A threonine on one of the target's strands leaves its backbone open to hydrogen bonding, with isoleucines nearby and lysines and arginines scattered around it. The target is a TonB C-terminal domain-containing protein from Bacteroidota, possibly just one domain of it, and the binder is a helical minibinder of 93 residues. Every structure and binding outcome here comes from computation, and none is measured.

The target sequence: MKNITKTILMSLILFLSISANAQKTPYYNTQEQAIEAAYIAFDNEMNSGELKEWATSKGIKGSYTFDITIGGKKGEVYTVSTIERSEDGEIGHQNSLKNYVKLMRMPFKLPKDRSYKFRYEFKF

The starting binder: EKKLKKIKKMLLKIEKMKKFLYKLLEKLKKEGNKEKYEDVKDFLSDMKKRLEKYPDNEEEQINIINDFKDHLKFYGKDIKGILKEVKEEVKKQ

That threonine is the target's Thr82, and the binder lays its second and third helices across the surrounding site. Each mutant is compared with the parent, meaning the best design so far. Changes are always in the binder, and the partners they touch belong to the target.

We begin with Asp67Glu + Asp70Lys, on the third helix. The binder's Asp67 hydrogen-bonds to the Thr82 backbone and forms a salt bridge with Lys98, while Asp70 pairs with Lys102. Predicted affinity worsens sharply, and no reliable complex emerges. Lys70 would face a like charge, and the longer Glu67 may overshoot the backbone, but either change could be responsible.

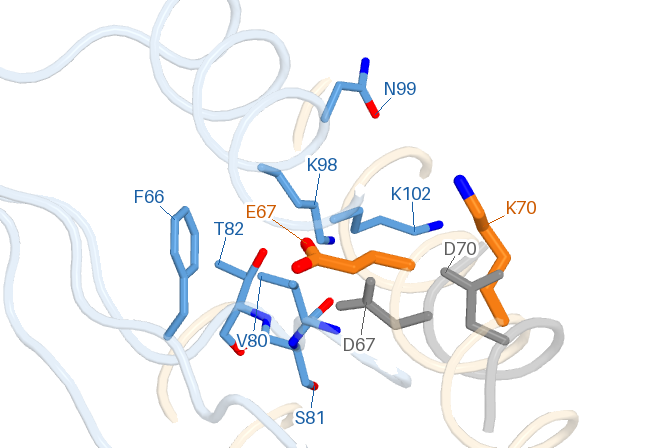
Asp67Glu + Asp70Lys overlaid on the parent's pose near target Thr82, Lys98 and Lys102, with old side chains gray, new ones orange and target residues blue. These views use one predicted model apiece and draw its polar contacts as dashes; only those that persist from model to model count as bonds in the text.

Next is Asp46Phe + Asp67Asn. Asp46, on the second helix, rests against Ile83 and pairs with Arg119, close to the target's own Asp67; the binder's Asp67 holds Thr82 and Lys98. The result is a far looser predicted binder, with no trustworthy placement. Asparagine keeps aspartate's shape but cannot form its salt bridge, and phenylalanine may be too bulky beside Ile83.

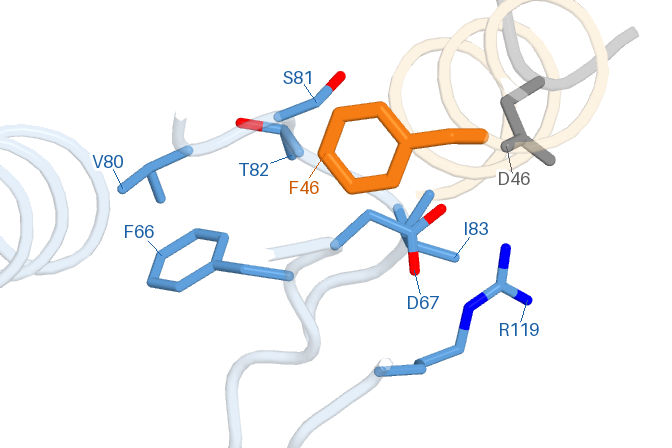
Asp46Phe overlaid on the parent's pose, near target Asp67, Ile83 and Arg119.

Glu59Ile + Asn63Ala alters two third-helix residues, one lying against Ile91 and the other hydrogen-bonded to Asn95. Under these changes, computed affinity holds about steady, and the parent stays. Ile59 still meets Ile91, Ala63 only grazes Asn95, and the binder's Glu60 slips off Ile91. The bond to Asn95 seems dispensable, unless the isoleucine offsets its loss.

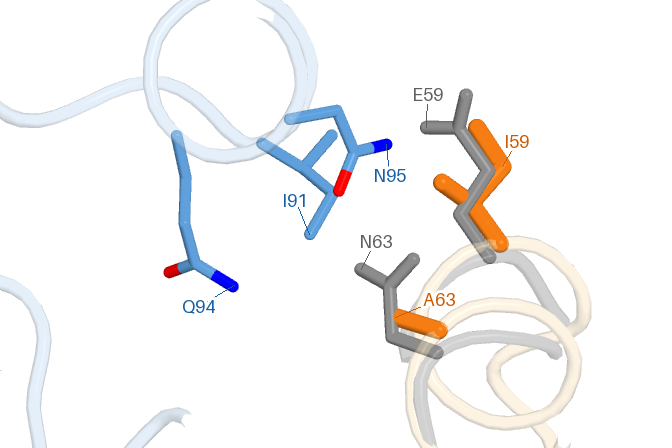
Glu59Ile + Asn63Ala with target Ile91, Gln94 and Asn95.

Asp67Tyr + Phe74Thr replaces the aspartate that grips Thr82 and Lys98, along with a ring that covers Thr69, Tyr78, Thr79 and Ser115. Modelled binding worsens greatly, and the binder finds no dependable position. Tyrosine puts an uncharged ring where a small acid fitted, and threonine probably covers too little of the patch at the other site.

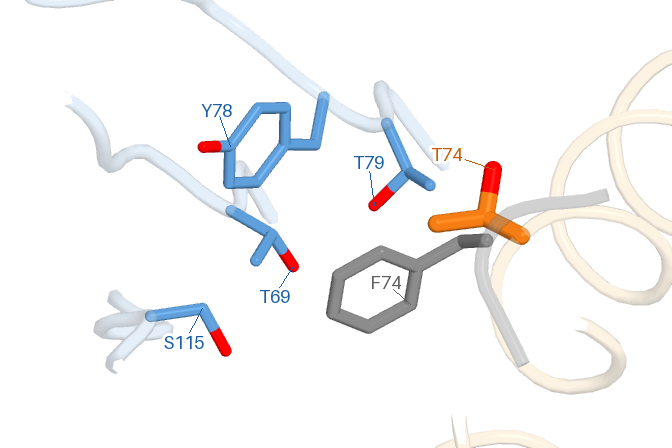
Phe74Thr overlaid on the parent's pose, by target Thr69, Tyr78, Thr79 and Ser115.

In Asp46Ile + Glu59Asp, the outgoing residues are the acid beside Ile83, Arg119 and the target's Asp67, and the acid on Ile91. The pair yields a tighter predicted binder and becomes the parent. Ile46 packs against Ile83, and Asp59 stays on Ile91. The binder's Asp42 takes over Arg119, though it now lies near the target's Asp67, and its Tyr54 hydrogen-bonds to Arg85. Matching one isoleucine with another plausibly helps, since it buries nonpolar surface while a neighbor supplies the salt bridge.

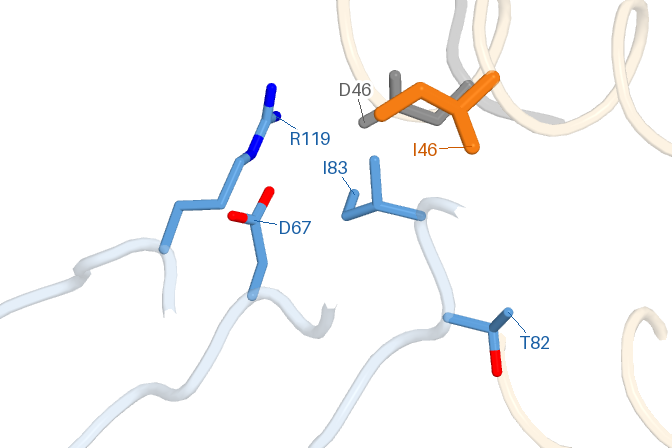
Asp46Ile with target Asp67, Ile83 and Arg119.

Ile46Trp + Asp59Trp puts the largest side chain at the positions touching Ile83 and Ile91. This mutant should bind far less avidly than the parent, and its placement is uncertain. Tryptophan is hydrophobic, but one or both rings probably need more room than these sites offer.

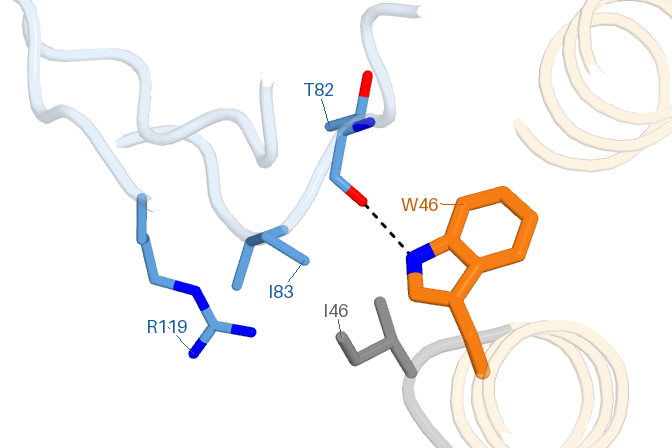
Ile46Trp with target Thr82, Ile83 and Arg119.

Now take Arg50Asn + Phe74Leu. Arg50, on the second helix, leans on Thr82 with its positive charge near Lys98, and Phe74 covers the patch around Tyr78. Predicted affinity improves, and both changes are carried forward. Asn50 hydrogen-bonds to the Thr82 backbone, while Leu74 keeps Thr69, Tyr78 and Thr79 and lets go of Ser115. The binder's Asn63 loses its bond to Asn95. Relief of repulsion near Lys98 is a likely contribution, and the patch apparently does not require an aromatic ring.

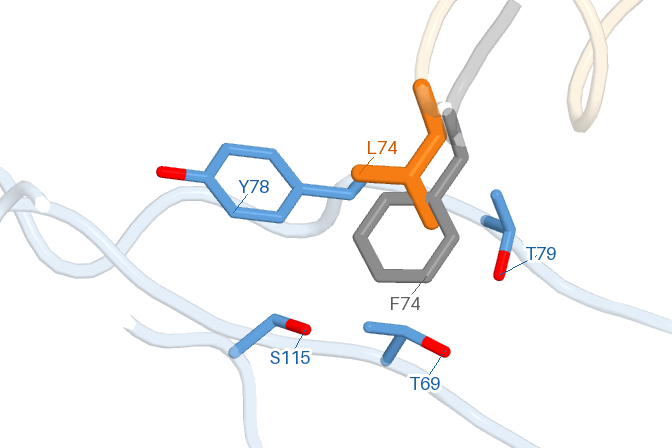
Phe74Leu with target Thr69, Tyr78, Thr79 and Ser115.

Met47Lys + Gly76Ser changes a second-helix and a third-helix residue, neither in lasting contact with the target. The outcome is a far looser binder in the prediction, with no credible docking. The contacts do not explain it. Serine might disturb the binder's own packing where glycine fitted, but this pair cannot establish that.

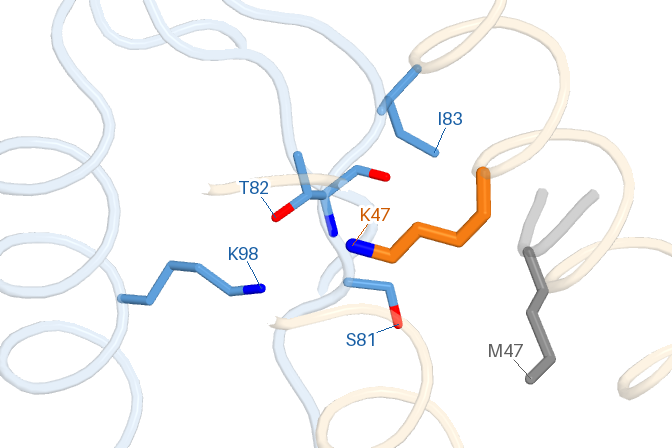
Met47Lys overlaid on the parent's pose, near target Ser81, Thr82 and Lys98.

Consider Leu25Lys + His71Lys. Leu25, on the first helix, has no regular target partner, whereas His71 on the third lies against Thr79 and hydrogen-bonds to Ser81. With these changes, expected affinity goes down steeply, and no convincing complex forms. Lys71 brings positive charge toward an already basic surface, and Lys25 may weaken the hydrophobic packing between the binder's helices.

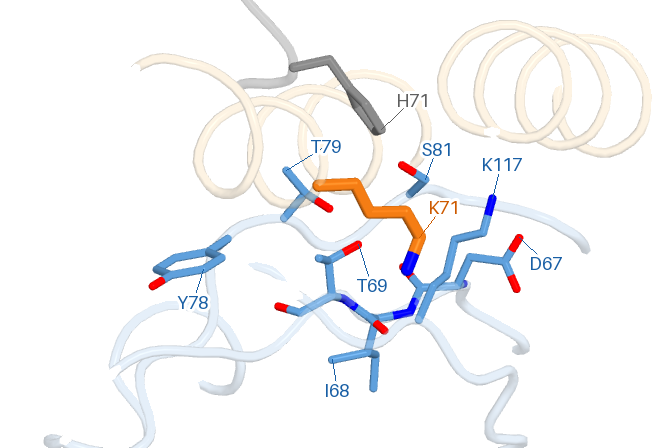
His71Lys overlaid on the parent's pose, near target Thr79, Ser81 and Lys117.

Phe43Gln + Glu60Leu exchanges a second-helix ring that just brushes Ser81, and a third-helix acid that pairs with Arg85 and rests on Ile91. Computed binding worsens markedly, leaving the arrangement unresolved. Leucine cannot keep the salt bridge, but the phenylalanine may matter as much or more, since a large nonpolar residue with so little target contact could be supporting the fold.

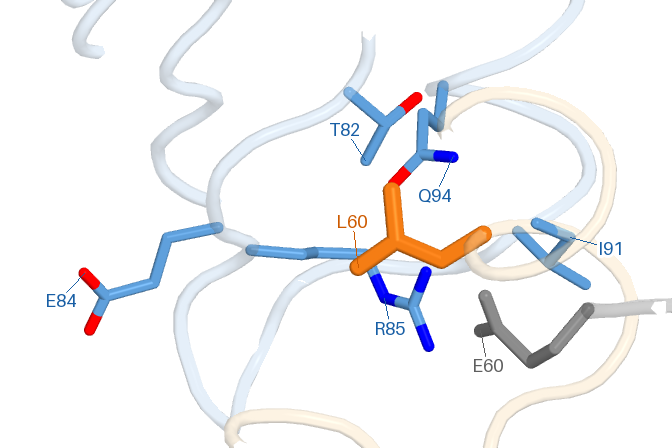
Glu60Leu overlaid on the parent's pose, near target Arg85 and Ile91.

In Asp42Glu + Leu74Ala, the original aspartate pairs with Lys117 near the target's Asp67, and the leucine covers Thr69, Tyr78 and Thr79. Applied to the parent, the pair yields a much looser predicted binder. Glu42 reaches both Lys117 and Arg119, still near the like charge, and the binder's Lys77 settles on Tyr78. Ala74, however, only skims Tyr78 and Thr79. The lost packing probably outweighs the added salt bridge.

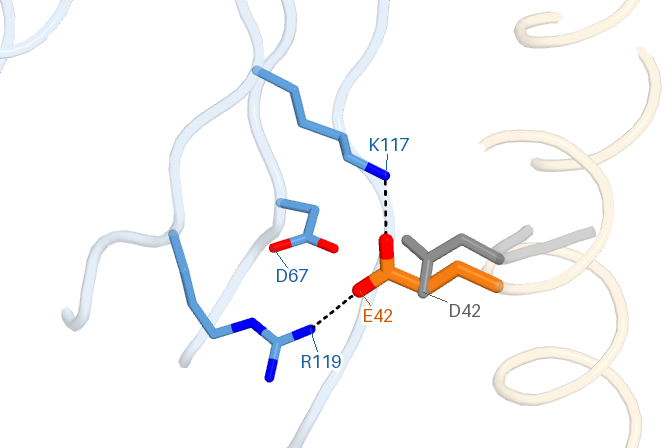
Asp42Glu with target Asp67, Lys117 and Arg119.

Ile46Tyr + Leu74Met changes the residue on Ile83 and the one on the Tyr78 patch. This mutant is expected to bind far less avidly than the parent. Tyr46 lies against Thr82 instead of Ile83, and Met74 keeps the two threonines but misses Tyr78. The binder's Asn50 loses its backbone bond, although His71 gains packing on Ser81 and Lys77 on Tyr78. Fit seems to count for more than general hydrophobicity, and all three aromatics tried at position 46 have appeared in much weaker mutants.

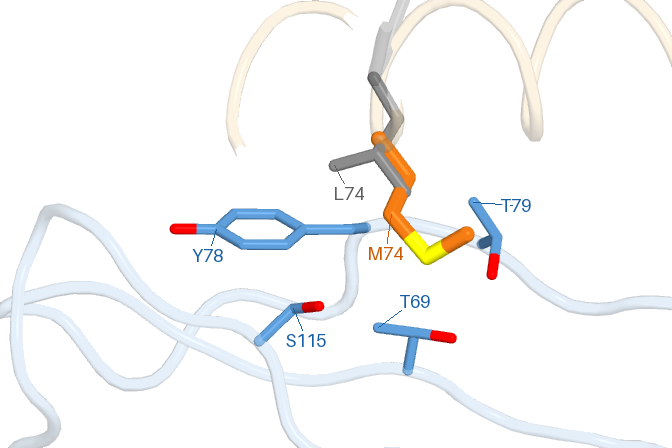
Leu74Met with target Thr69, Tyr78 and Thr79.

We turn to Glu60Lys + Asp78Glu. Glu60 engages Arg85 and Ile91, and Asp78, on the third helix, makes slight contact with Ser115. Predicted affinity worsens severely, with no settled binding geometry. A lysine facing Arg85 would turn attraction into repulsion, though the longer acid at position 78 could contribute.

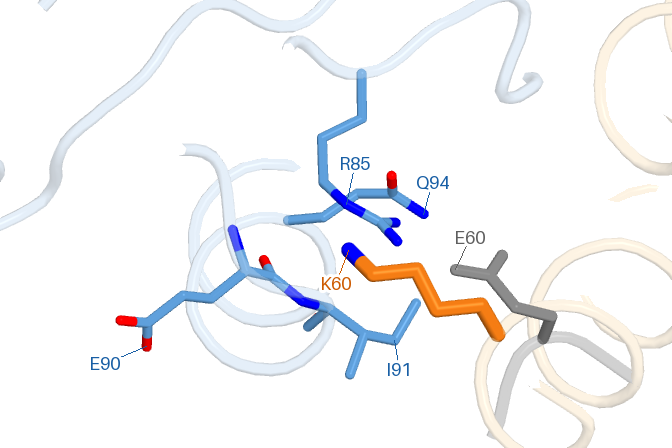
Glu60Lys overlaid on the parent's pose, near target Arg85 and Ile91.

Glu60Gln + Asp78Glu starts from the same contacts, Arg85 and Ile91 for one residue and Ser115 for the other. It is a far looser modelled binder than the parent, again without a reliable complex. Glutamine is neutral, so repulsion cannot explain both mutants. An uncompensated loss of negative charge could, and so could the shared Asp78Glu.

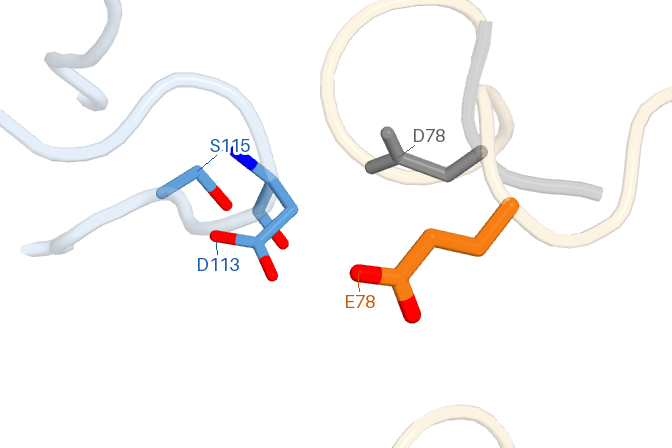
Asp78Glu overlaid on the parent's pose, near target Asp113 and Ser115.

Glu60Arg + Lys77Pro replaces the partner of Arg85 and Ile91 together with a third-helix lysine that lightly touches Tyr78. Under this pair, computed affinity falls a long way, and the docking is uncertain. Arginine would face another arginine, and proline, lacking a backbone amide hydrogen, tends to break helices. Either might suffice.

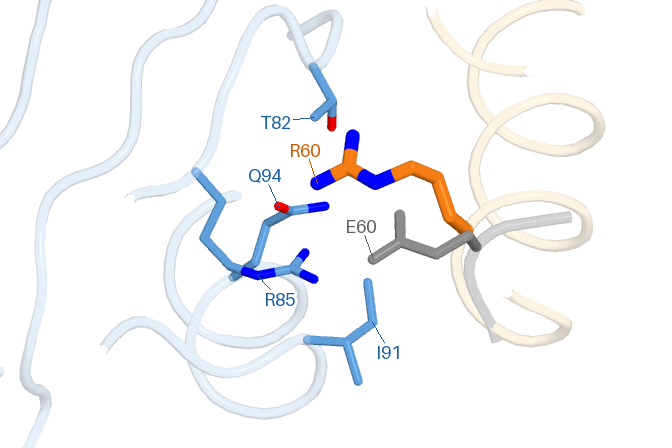
Glu60Arg overlaid on the parent's pose, near target Arg85 and Ile91.

Asp39Asn + Lys53Phe takes us to the second helix, where Asp39 forms a salt bridge with Lys117 and Lys53 has a glancing contact with Glu84. Predicted binding worsens greatly, and no dependable pose appears. Both changes remove a charge that complements its target neighbor, and the phenylalanine would sit beside an acid, probably a poor setting for it.

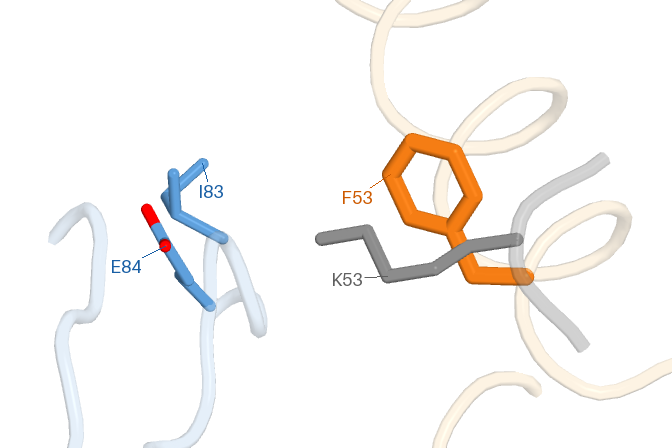
Lys53Phe overlaid on the parent's pose, near target Ile83 and Glu84.

Lys36Gly + Asn50Phe, on the same helix, replaces a lysine that scarcely reaches Ser115 and the asparagine bonded to the Thr82 backbone. The changes yield a much looser predicted binder that cannot be placed with confidence. A phenylalanine side chain cannot make that hydrogen bond, and glycine's flexibility may destabilize the helix.

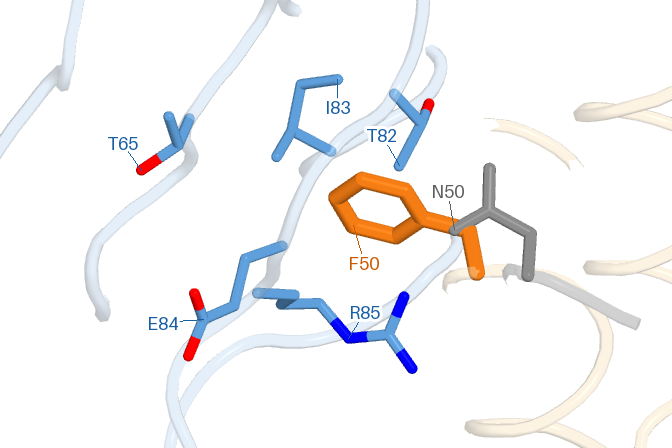
Asn50Phe overlaid on the parent's pose, near target Thr82, Ile83 and Glu84.

Met47Lys + Ile82Leu involves two residues with no persistent target contact, the second on the binder's fourth helix. This mutant should bind more avidly than the parent, and it takes the parent's place. Lys47 hydrogen-bonds to Ser81 and the Thr82 backbone, while Leu82 remains out of contact. The binder's Asn50 shifts its bond to the Ile83 backbone, and His71 releases Ser81. The lysine's long reach to these strand residues is a plausible source of the gain. Since the same lysine fared badly with Gly76Ser, its companion change matters: the serine may harm, the leucine may help, or both.

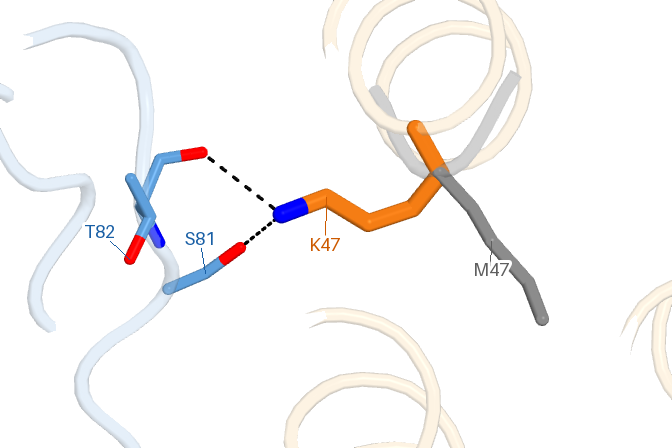
Met47Lys with target Ser81 and Thr82.

Glu60Val + Asn63Asp changes the acid on Arg85 and Ile91 and an asparagine that by now hydrogen-bonds to Thr82 and Lys98. Predicted affinity improves, and both changes are kept. Asp63 forms a salt bridge with Lys98 and hydrogen-bonds to Thr82 and Gln94. Val60 hardly touches Ile91, and the binder's Asp78 loses a bond to Ser115. The Arg85 salt bridge therefore looks dispensable in this setting. Perhaps the new acid makes up for the one removed, a compensation the earlier position 60 mutants lacked.

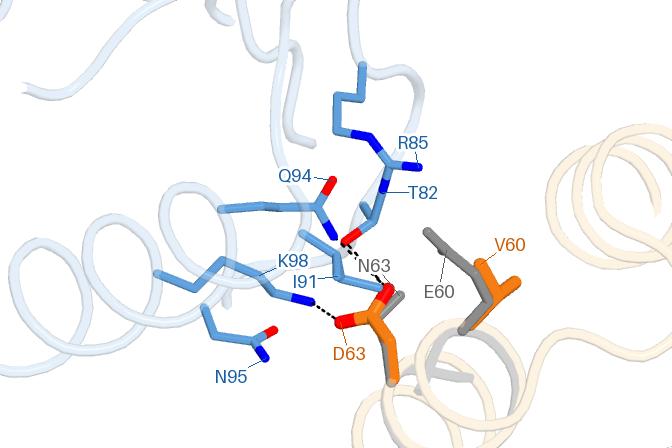
Glu60Val + Asn63Asp with target Thr82, Arg85, Ile91, Gln94 and Lys98.

This mutant is the best design overall, predicted to bind far better than the start and modelled with a confident interface. It carries Asp46Ile + Met47Lys + Arg50Asn + Glu59Asp + Glu60Val + Asn63Asp + Phe74Leu + Ile82Leu.

Its sequence: EKKLKKIKKMLLKIEKMKKFLYKLLEKLKKEGNKEKYEDVKDFLSIKKKNLEKYPDNEDVQIDIINDFKDHLKLYGKDIKGLLKEVKEEVKKQ

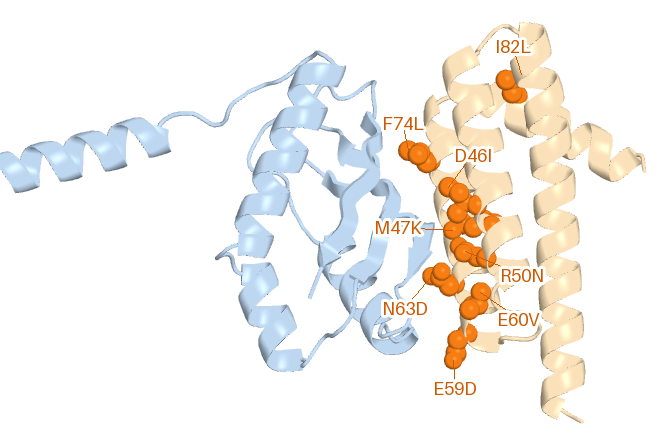
The final complex, with the target pale blue, the binder pale orange and side chains that differ from the start as orange spheres.

What does this target want? Because the changes come in pairs, the lessons for single positions remain inferences. The predictions favor hydrogen-bonding side chains along the target's strand from Ser81 to Ile83, supplied by the binder's Lys47, Asn50, Asp63 and Asp67. They also favor acids facing the surrounding positive charges: binder Asp63 and Asp67 for Lys98, Asp70 for Lys102, Asp39 for Lys117 and Asp42 for Arg119.

For packing, they favor medium-sized aliphatic residues, with binder Ile46 on Ile83 and Leu74 across Thr69, Tyr78 and Thr79. The binder's Tyr54 on Arg85 and Asp59 on Ile91 complete the edge, where position 59 also appears to tolerate isoleucine.

The predictions argue against aromatic bulk at binder positions 46 and 50, a small residue at 74, and any replacement tried for the binder's Asp67. They also discourage positive charges facing the target's Arg85, Lys98 or Lys102, and helix-disrupting changes behind the interface.